# Designing a nanobody against an *Escherichia coli* methyltransferase

The target is a methyltransferase from *Escherichia coli*, or possibly one domain of it: MQQCLLEPEFGDGRILKALKLAAPDALITGIELNDERFLAVKNDSVLSTGAELVHTDFLGYQPDETFDVIVMNPPFLKRSDVKHVMHAIAMLAKRGRLQAILSAGVLFREDTLTKALRERVKQLGGQISPLPDDTFRESGTKVKTARLEIDLRR

The starting binder is a nanobody, numbered sequentially along its chain: QVQLQESGGGLVQAGGSLRLSCAASGRPTVRRRAGWYRQAPGKERELVATIRGNGETDYADSVRGRFTIARDNAKNTVYLQMNSLNPEDTAVYYCNAIMADFELNKRPTYWGQGTQVTVSS

Co-folded model of the target and the binder:
């Protein structure tokens, strides 16, 4: 069965590579806004072969398609992580799955957008749970993180 | 230059069946979103069925249960199996498919030239 997979902020391409290994017959789309990161992955045949790479702002990406698996590590600044996930949910397939790493602030912030995200995830039967600091110290971030999971097969 | 070619139309008695084919070549692909539409004389073109890259399908209420959309990625072809035909199914049937590559922030839609289906009473 041909799956459609999306990584909306592929960075250095490690998740793209993993997706290709796990689902070699899938249609894989990777999106990256940053010029240097995009070109680095595009010019690496190991990372780029077998995936469609799109150089654009994910928030402006509006394909006429849905995705069975969306894996995200969005930027956190200015609630970009919340905005990216809400955008991705709109293109999730009927039995799709979404996993994202977000700022831990999404668990408790009381702004309208963050509350909307928590409510939407609850409506979809998903969950947001904190991650231990040890899990993310290799990234060099001082910001605590959370894992968001939606699985519409359940 | 024809990039989507419909075939399989014709005249059939009510209650009969037909299978339409749409072969893609060049820029459009059936591996992504593809669909069938129809236009009867004096009416607007209407959606009949769609299939997405992941196999999700949708059907117009008037054909649900009677028509089945399918594709063969190896042949780059999308099909419409039409069963239990009635005279109201008489129309020109068009396939469409989107471009294989994403360009300029979109995937243009390509259309075939159409194949006539006529269902006699």
């Amino acid at each position: 069965m041909q799956q459609c997979l999306l990584e909306p902020e592929f960075g250095d391409g490690r998740i793209l590579k993993a997706l290709k290994l796990a689902a070699p017959d899938a249609l894989i789309t990777g999106i990256e806004l940053n010029d240097e990161r995009f070109l680095a992955v595009k010019n690496d045949s190991v990372l780029s072969t077998g995936a469609e790479l799109v150089h654009t702002d994910f928030l402006g990406y509006q394909p006429d398609e849905t995705f069975d698996v969306i894996v995200m590590n969005p930027p956190f600044l200015k609630r970009s992580d919340v905005k990216h996930v809400m955008h991705a949910i709109a293109m999730l397939a009927k039995r799709g799955r979404l996993q994202a790493i977000l700022s831990a602030g999404v668990l408790f912030r009381e702004d309208t957008l963050t509350k909307a995200l928590r409510e939407r995830v609850k409506q979809l039967g998903g969950q947001i749970s904190p991650l231990p600091d040890d899990t993310f110290r290799e990234s060099g971030t001082k910001v605590k993180t959370a894992r968001l999971e939606i699985d519409l097969r359940r | 230059q024809v990039q989507l070619q419909e075939s399989g139309g014709g005249l059939v008695q009510a209650g009969g069946s037909l299978r339409l084919s749409c072969a893609a070549s060049g820029r459009p692909t059936v591996r992504r979103r593809a669909g069938w539409y129809r236009q009867a004389p004096g009416k607007e073109r209407e959606l009949v069925a769609t299939i997405r890259g992941n196999g999700e399908t949708d059907y117009a209420d008037s054909v649900r249960g009677r028509f089945t959309i399918a594709r063969d990625n190896a042949k780059n072809t999308v099909y419409l199996q039409m069963n239990s035909l009635n005279p109201e199914d008489t129309a020109v049937y068009y396939c469409n498919a989107i471009m294989a590559d994403f360009e300029l922030n979109k995937r243009p839609t390509y259309w075939g030239q159409g194949t006539q289906v006529t269902v006699s009473s």

All structures and binding outcomes here are computed, and none has been tested by experiment.

## CDR2 and CDR1 at the target's loops

Trial 1 mutates the binder's Arg52 to Leu. This CDR2 arginine hydrogen-bonds to the backbone of target Asp64 and rests against Thr66. The mutant should bind more avidly than the starting design. Leu52 packs against target Glu65 and Thr66, while binder Arg33 loses its salt bridge to Asp64. A compact nonpolar side chain probably fits this loop better than a long charged one. The mutant becomes the parent, the design on which further mutations are made.

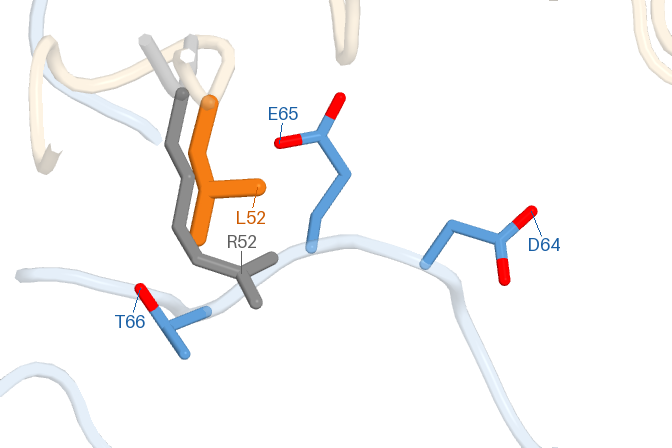
Arg52 to Leu beside target Asp64, Glu65 and Thr66, with the old side chain in gray, the new one in orange and target residues in blue. Only one of the repeated predictions is pictured each time, with dashes for its possible hydrogen bonds; the discussion ignores those that don't recur across predictions.

Trial 2 mutates Arg31 to Asn in CDR1. The arginine hydrogen-bonds to target Gln2 through both backbone and side chain. The predicted effect on binding is a loss. Asn31 makes no lasting contact and the binder shifts: its Arg107 gains a salt bridge to target Glu65, but its Phe102 loses contact with Val54 and a backbone hydrogen bond to Glu52. Asparagine may be too short to hold Gln2. The parent stays.

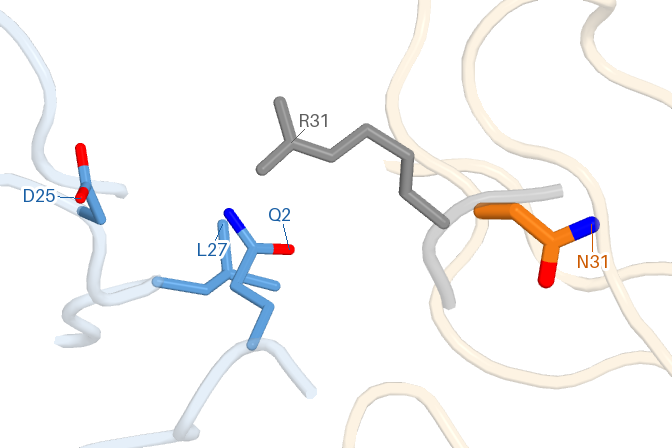
Arg31 to Asn, with target Gln2, Asp25 and Leu27.

## CDR3 and the strand at Glu52

Trial 3 combines Thr57 to Trp in CDR2 with Arg107 to Tyr in CDR3. Thr57 only grazes target Lys94, whereas Arg107 forms a salt bridge with Glu52. The pair is predicted to leave binding about the same. Trp57 finds no stable partner, and Tyr107 packs against Glu52. Binder Asn105 gains a hydrogen bond to the backbone of target Leu53, while Phe102 loses the same two contacts as in trial 2. These changes may cancel, which suggests that the salt bridge is replaceable. Neither mutation is kept.

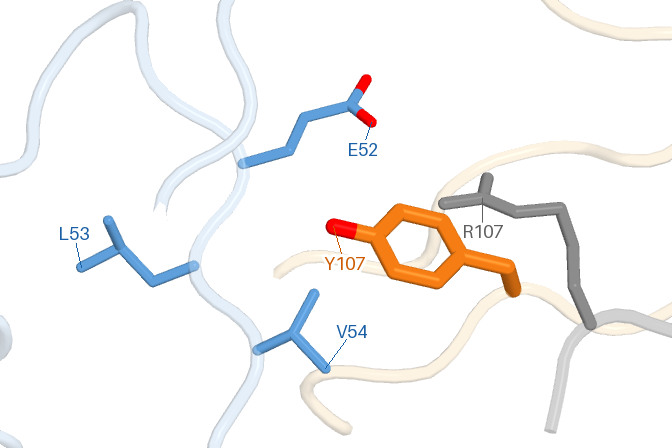
Arg107 to Tyr, with target Glu52, Leu53 and Val54.

## The CDR2 turn and its neighboring loops

Trial 4 mutates Asn54 to Lys. In the parent, this CDR2 asparagine packs against target Cys4 and Asp68, and hydrogen-bonds to Asp68 and to both backbone and side chain of Thr66. With lysine, the modelled complex is much weaker. No reliable binding arrangement emerges. A positive charge near Asp68 looks attractive, but lysine probably cannot reproduce the network of a short amide that both donates and accepts hydrogen bonds. Asn54 stays.

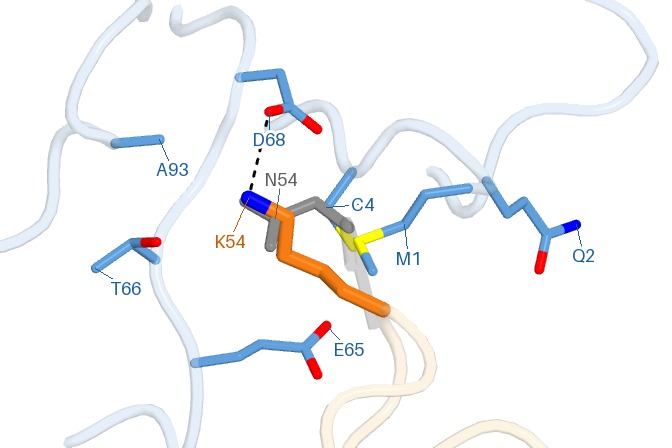
Arg31's neighbors aside, this view shows Asn54 to Lys, with target Gln2, Cys4, Thr66 and Asp68.

Trial 5 pairs Arg31 to Phe with Ala100 to Asp. Arg31 holds target Gln2, and Ala100 in CDR3 just brushes Glu52. Judged against the parent, the pair confers greatly diminished predicted binding. The binder cannot be placed with confidence. Phenylalanine has no side-chain hydrogen bond to offer Gln2, and aspartate may repel Glu52, so either could be responsible. Both are dropped.

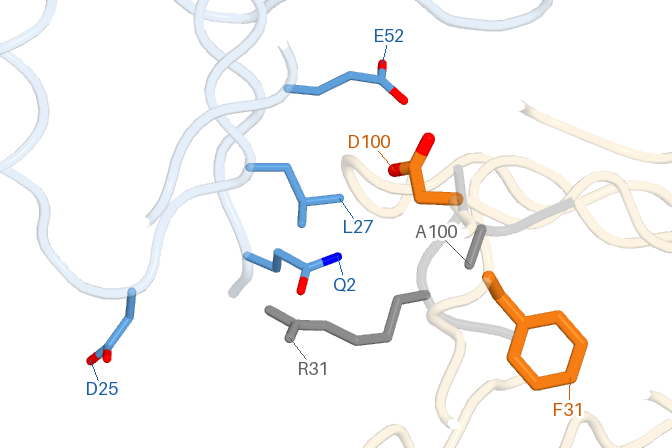
Arg31 to Phe and Ala100 to Asp laid onto the parent's pose, with target Gln2, Asp25, Leu27 and Glu52.

Trial 6 makes two CDR2 mutations, Leu52 to Pro and Glu56 to Val. Leu52 lies against target Glu65 and Thr66. Glu56 hydrogen-bonds to Thr66 and the backbone of Lys94, and packs against Ala93 and Lys94. Computed binding by this variant trails far behind the parent's. No dependable pose is found. Proline may distort the loop, and valine has no polar side chain, but their effects cannot be separated. The parent is unchanged.

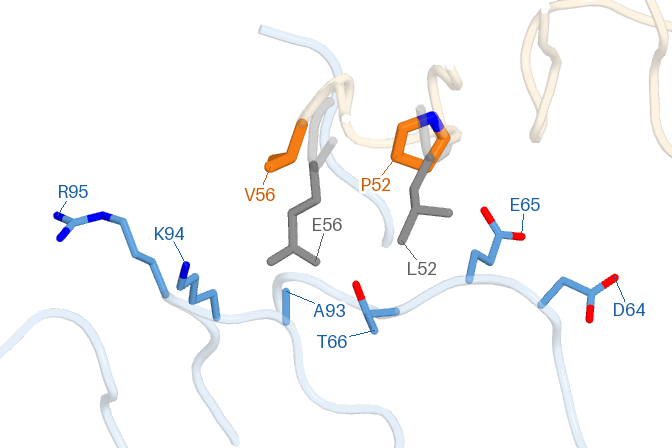
Leu52 to Pro and Glu56 to Val, with target Glu65, Thr66, Ala93 and Lys94.

## CDR3 beside Glu52

Trial 7 mutates Ala100 to Lys and Arg107 to Lys. The alanine lightly touches target Glu52, and the arginine forms a salt bridge with it. This mutant should bind less avidly than the parent. Lys100 only skims Glu52, Lys107 has no persistent contact, and the binder moves. Its Arg32 gains interactions with target Tyr61 and Glu65, but Arg31 loses its backbone hydrogen bond to Gln2, and Arg33 and Leu52 lose contacts with Glu65. Positive charge near a glutamate evidently does not guarantee a salt bridge. Neither lysine is kept.

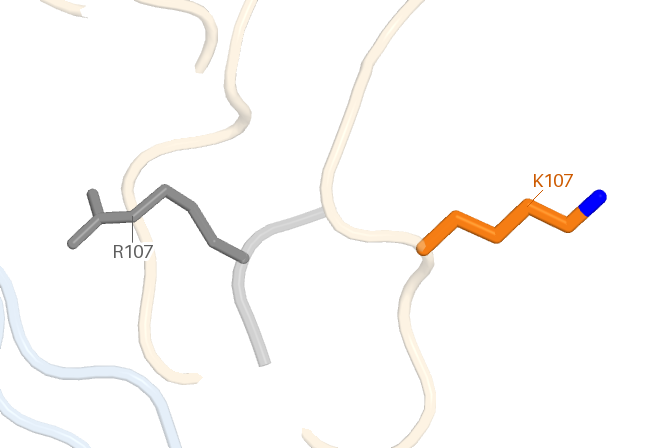
Arg107 to Lys, with the parent laid onto the new pose and no target residue close enough to be drawn.

## Polar contacts around Thr66 and Gln2

Trial 8 mutates Glu56 to Ile alone, at the position that links target Thr66 to Ala93 and Lys94. The binding prediction is a large loss. The model gives no trustworthy placement. Isoleucine could supply packing, but the glutamate's hydrogen bonds probably matter more. This also suggests that Val56 could have sufficed for the loss in trial 6. Glu56 stays.

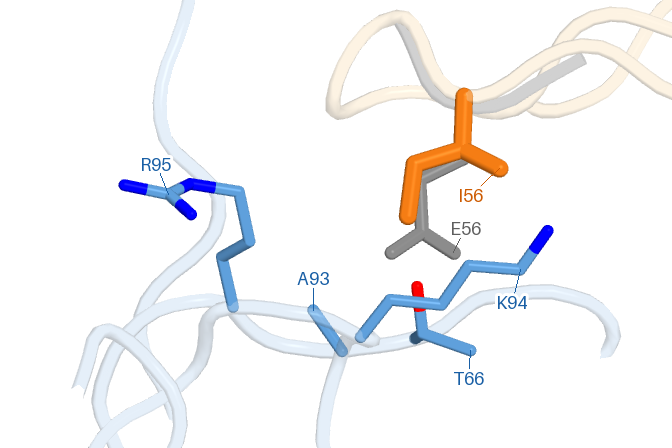
Glu56 to Ile laid onto the parent's pose, with target Thr66, Ala93, Lys94 and Arg95.

Trial 9 mutates Asn54 to Ser, replacing the amide that sits among target Cys4, Thr66 and Asp68. The mutation is predicted to weaken binding severely. Again the pose is uncertain. Serine is small and polar, but one hydroxyl probably cannot reach all of asparagine's partners. Taken with the lysine result, this points to a need for a particular geometry. The parent stands.

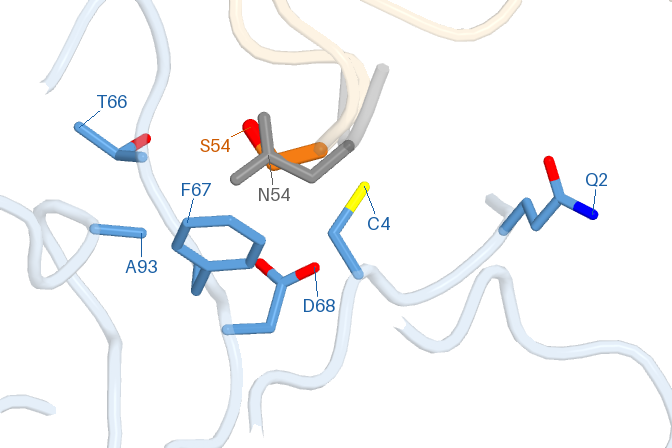
Asn54 to Ser, with target Cys4, Thr66, Phe67 and Asp68.

Trial 10 combines Arg31 to Trp with Asn54 to Gln. The old residues hydrogen-bond to target Gln2 and to Thr66 and Asp68, respectively. When both mutations are introduced, the predicted complex is far weaker. No convincing arrangement is found. Glutamine keeps the amide but carries it one carbon farther out, and tryptophan puts a rigid ring where a flexible chain was. Either may disrupt the fit, and both are discarded.

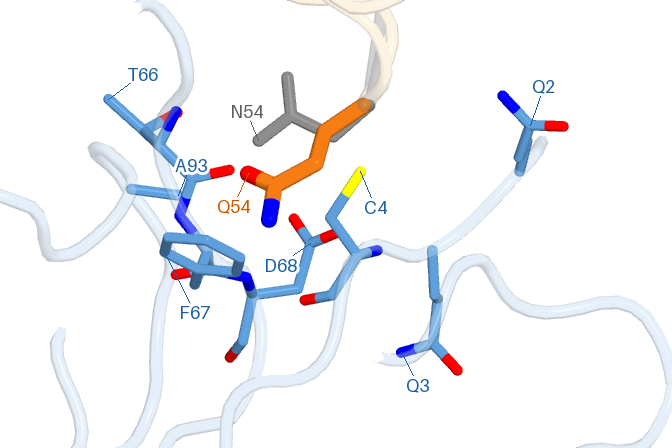
Asn54 to Gln laid onto the parent's pose, with target Gln2, Cys4, Thr66 and Asp68.

## The CDR3 tip at Glu52 and Val54

Trial 11 mutates Phe102 to Arg and Leu104 to Asp. Phe102 packs against target Glu52 and Val54 and makes a backbone hydrogen bond to Glu52, while Leu104 has no regular target contact. Relative to the parent, the pair confers improved predicted binding. Arg102 keeps the packing and forms a salt bridge with Glu52 in place of the backbone bond. Asp104 remains out of contact, and binder Ile98 now packs against target Asp64. Arginine plausibly suits this spot because its carbon chain covers the strand while its tip pairs with the acid, although no trial isolates it from Asp104. This variant becomes the parent.

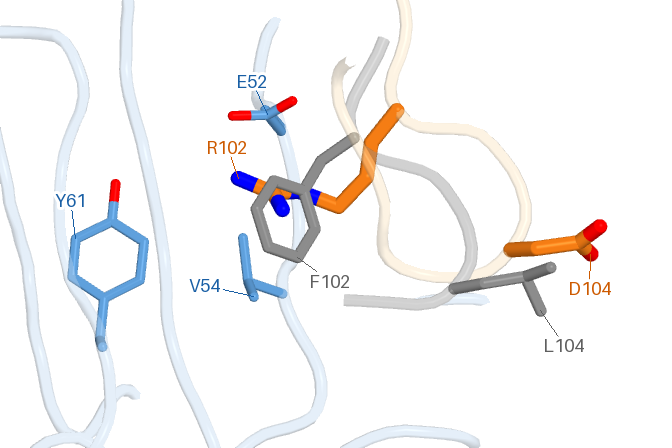
Phe102 to Arg and Leu104 to Asp, with target Glu52, Val54 and Tyr61.

## CDR1, CDR2 and CDR3 from Gln2 to Lys94

Trial 12 pairs Arg32 to His in CDR1 with Arg107 to Tyr. Arg32 makes only glancing contact with target Leu27, Glu52 and Glu65, and Arg107 forms its salt bridge with Glu52. Modelled binding by this variant falls far below the parent's. Its position on the target is unresolved. Tyr107 was tolerated in trial 3, which casts suspicion on His32, though both the parent and the partner mutation differed there. Removing two positive charges near acidic residues may also matter. Both arginines stay.

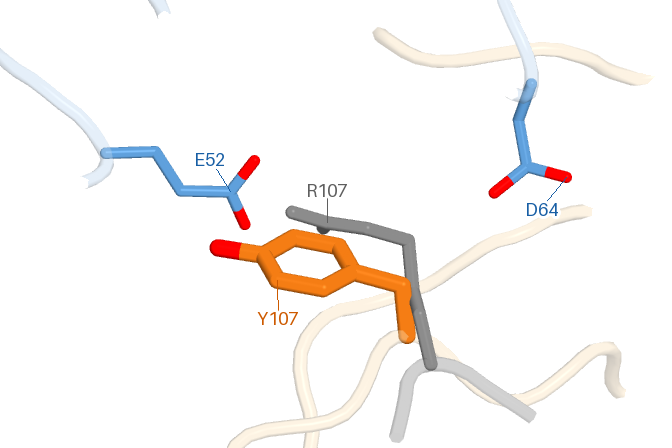
Arg107 to Tyr laid onto the parent's pose, with target Glu52 and Asp64.

Trial 13 mutates Gly53 to His. The backbone of this CDR2 glycine hydrogen-bonds to target Gln2 and Glu65. The mutant should bind much less avidly than the parent. It has no well-defined pose. Such a close backbone approach probably leaves no room for a ring, and the turn may also need glycine's flexibility. Gly53 is retained.

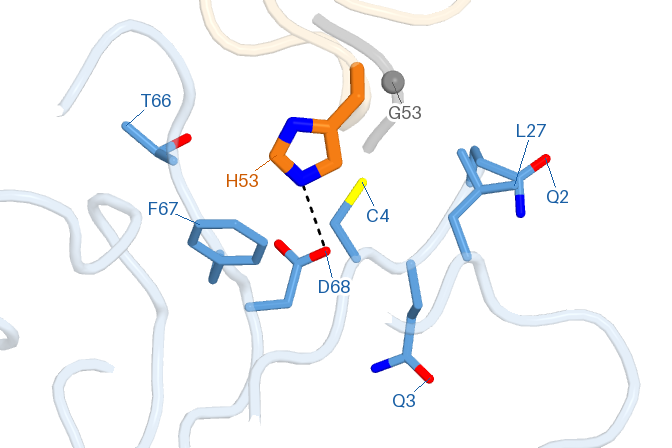
Gly53 to His, with target Gln2, Cys4, Leu27 and Thr66.

Trial 14 combines Arg32 to Tyr with Ile98 to Met in CDR3. Arg32 lightly touches target Leu27, Glu52 and Glu65, and Ile98 packs against Asp64. The computed result is a large loss of binding. The binder again lacks a reliable placement. Arg32's sparse contacts do not explain so large an effect. Its charge may help orient the binder, or methionine may disturb the packing at Asp64. Neither mutation is carried forward.

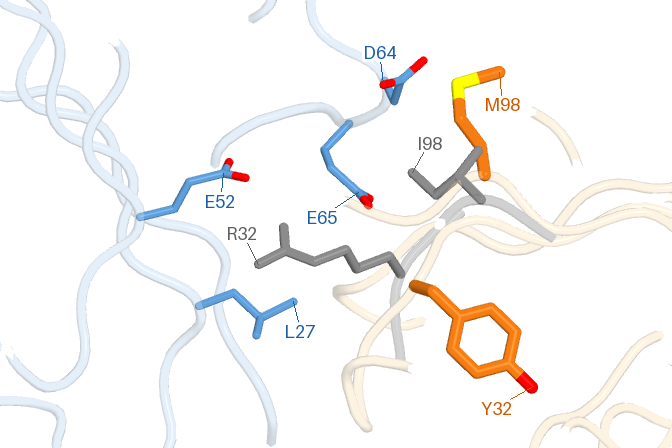
Arg32 to Tyr and Ile98 to Met laid onto the parent's pose, with target Leu27, Glu52, Asp64 and Glu65.

Trial 15 mutates Glu56 to Trp, replacing the residue that hydrogen-bonds to target Thr66 and Lys94 and packs on Ala93 and Lys94. The mutation is predicted to weaken binding greatly. Trp56 retains only the packing against Lys94, and Leu52 loses contact with Glu65. Binder Arg32 gains packing on target Leu27, and Arg102 gains a hydrogen bond to Tyr61 and a salt bridge to Asp64, but these do not compensate. As with isoleucine, nonpolar bulk seems a poor substitute for the carboxylate's hydrogen bonds. The parent stays.

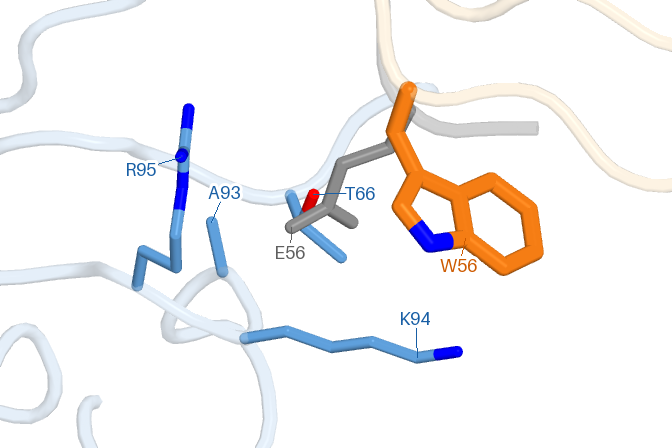
Glu56 to Trp, with target Thr66, Ala93, Lys94 and Arg95.

## The whole interface

The best design comes from trial 11 and carries Arg52 to Leu, Phe102 to Arg and Leu104 to Asp. It is predicted to bind far better than the starting nanobody, with moderate confidence in the modelled interface.

Its sequence is: QVQLQESGGGLVQAGGSLRLSCAASGRPTVRRRAGWYRQAPGKERELVATILGNGETDYADSVRGRFTIARDNAKNTVYLQMNSLNPEDTAVYYCNAIMADREDNKRPTYWGQGTQVTVSS

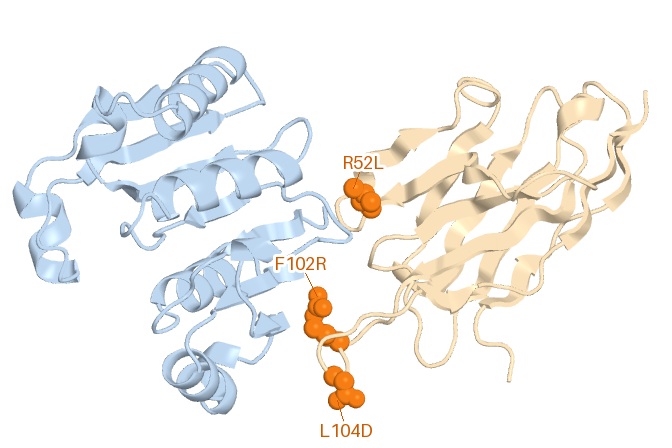
The final complex, with the target in pale blue, the binder in pale orange and side chains that differ from the start as orange spheres.

The predictions favor a precisely fitted CDR2. They call for leucine at 52 against target Glu65 and Thr66, glycine at 53 for a close backbone approach, asparagine at 54 to bridge Thr66 and Asp68, and glutamate at 56 to link Thr66 with Lys94. In CDR1 they favor the long, polar Arg31 at target Gln2 and, less certainly, keeping Arg32. In CDR3 they favor Arg102, tested only with Asp104, to cover target Val54 and pair with Glu52. The design also has Arg107 at Glu52, where tyrosine was tolerated once, and Arg33 and Ile98 against Asp64.

The predictions argue against bulk at 53, longer or shorter side chains at 54, nonpolar residues at 56, and giving up the hydrogen bonds at 31. Added positive charge appears useful only where the side chain also fits and reaches its acidic partner.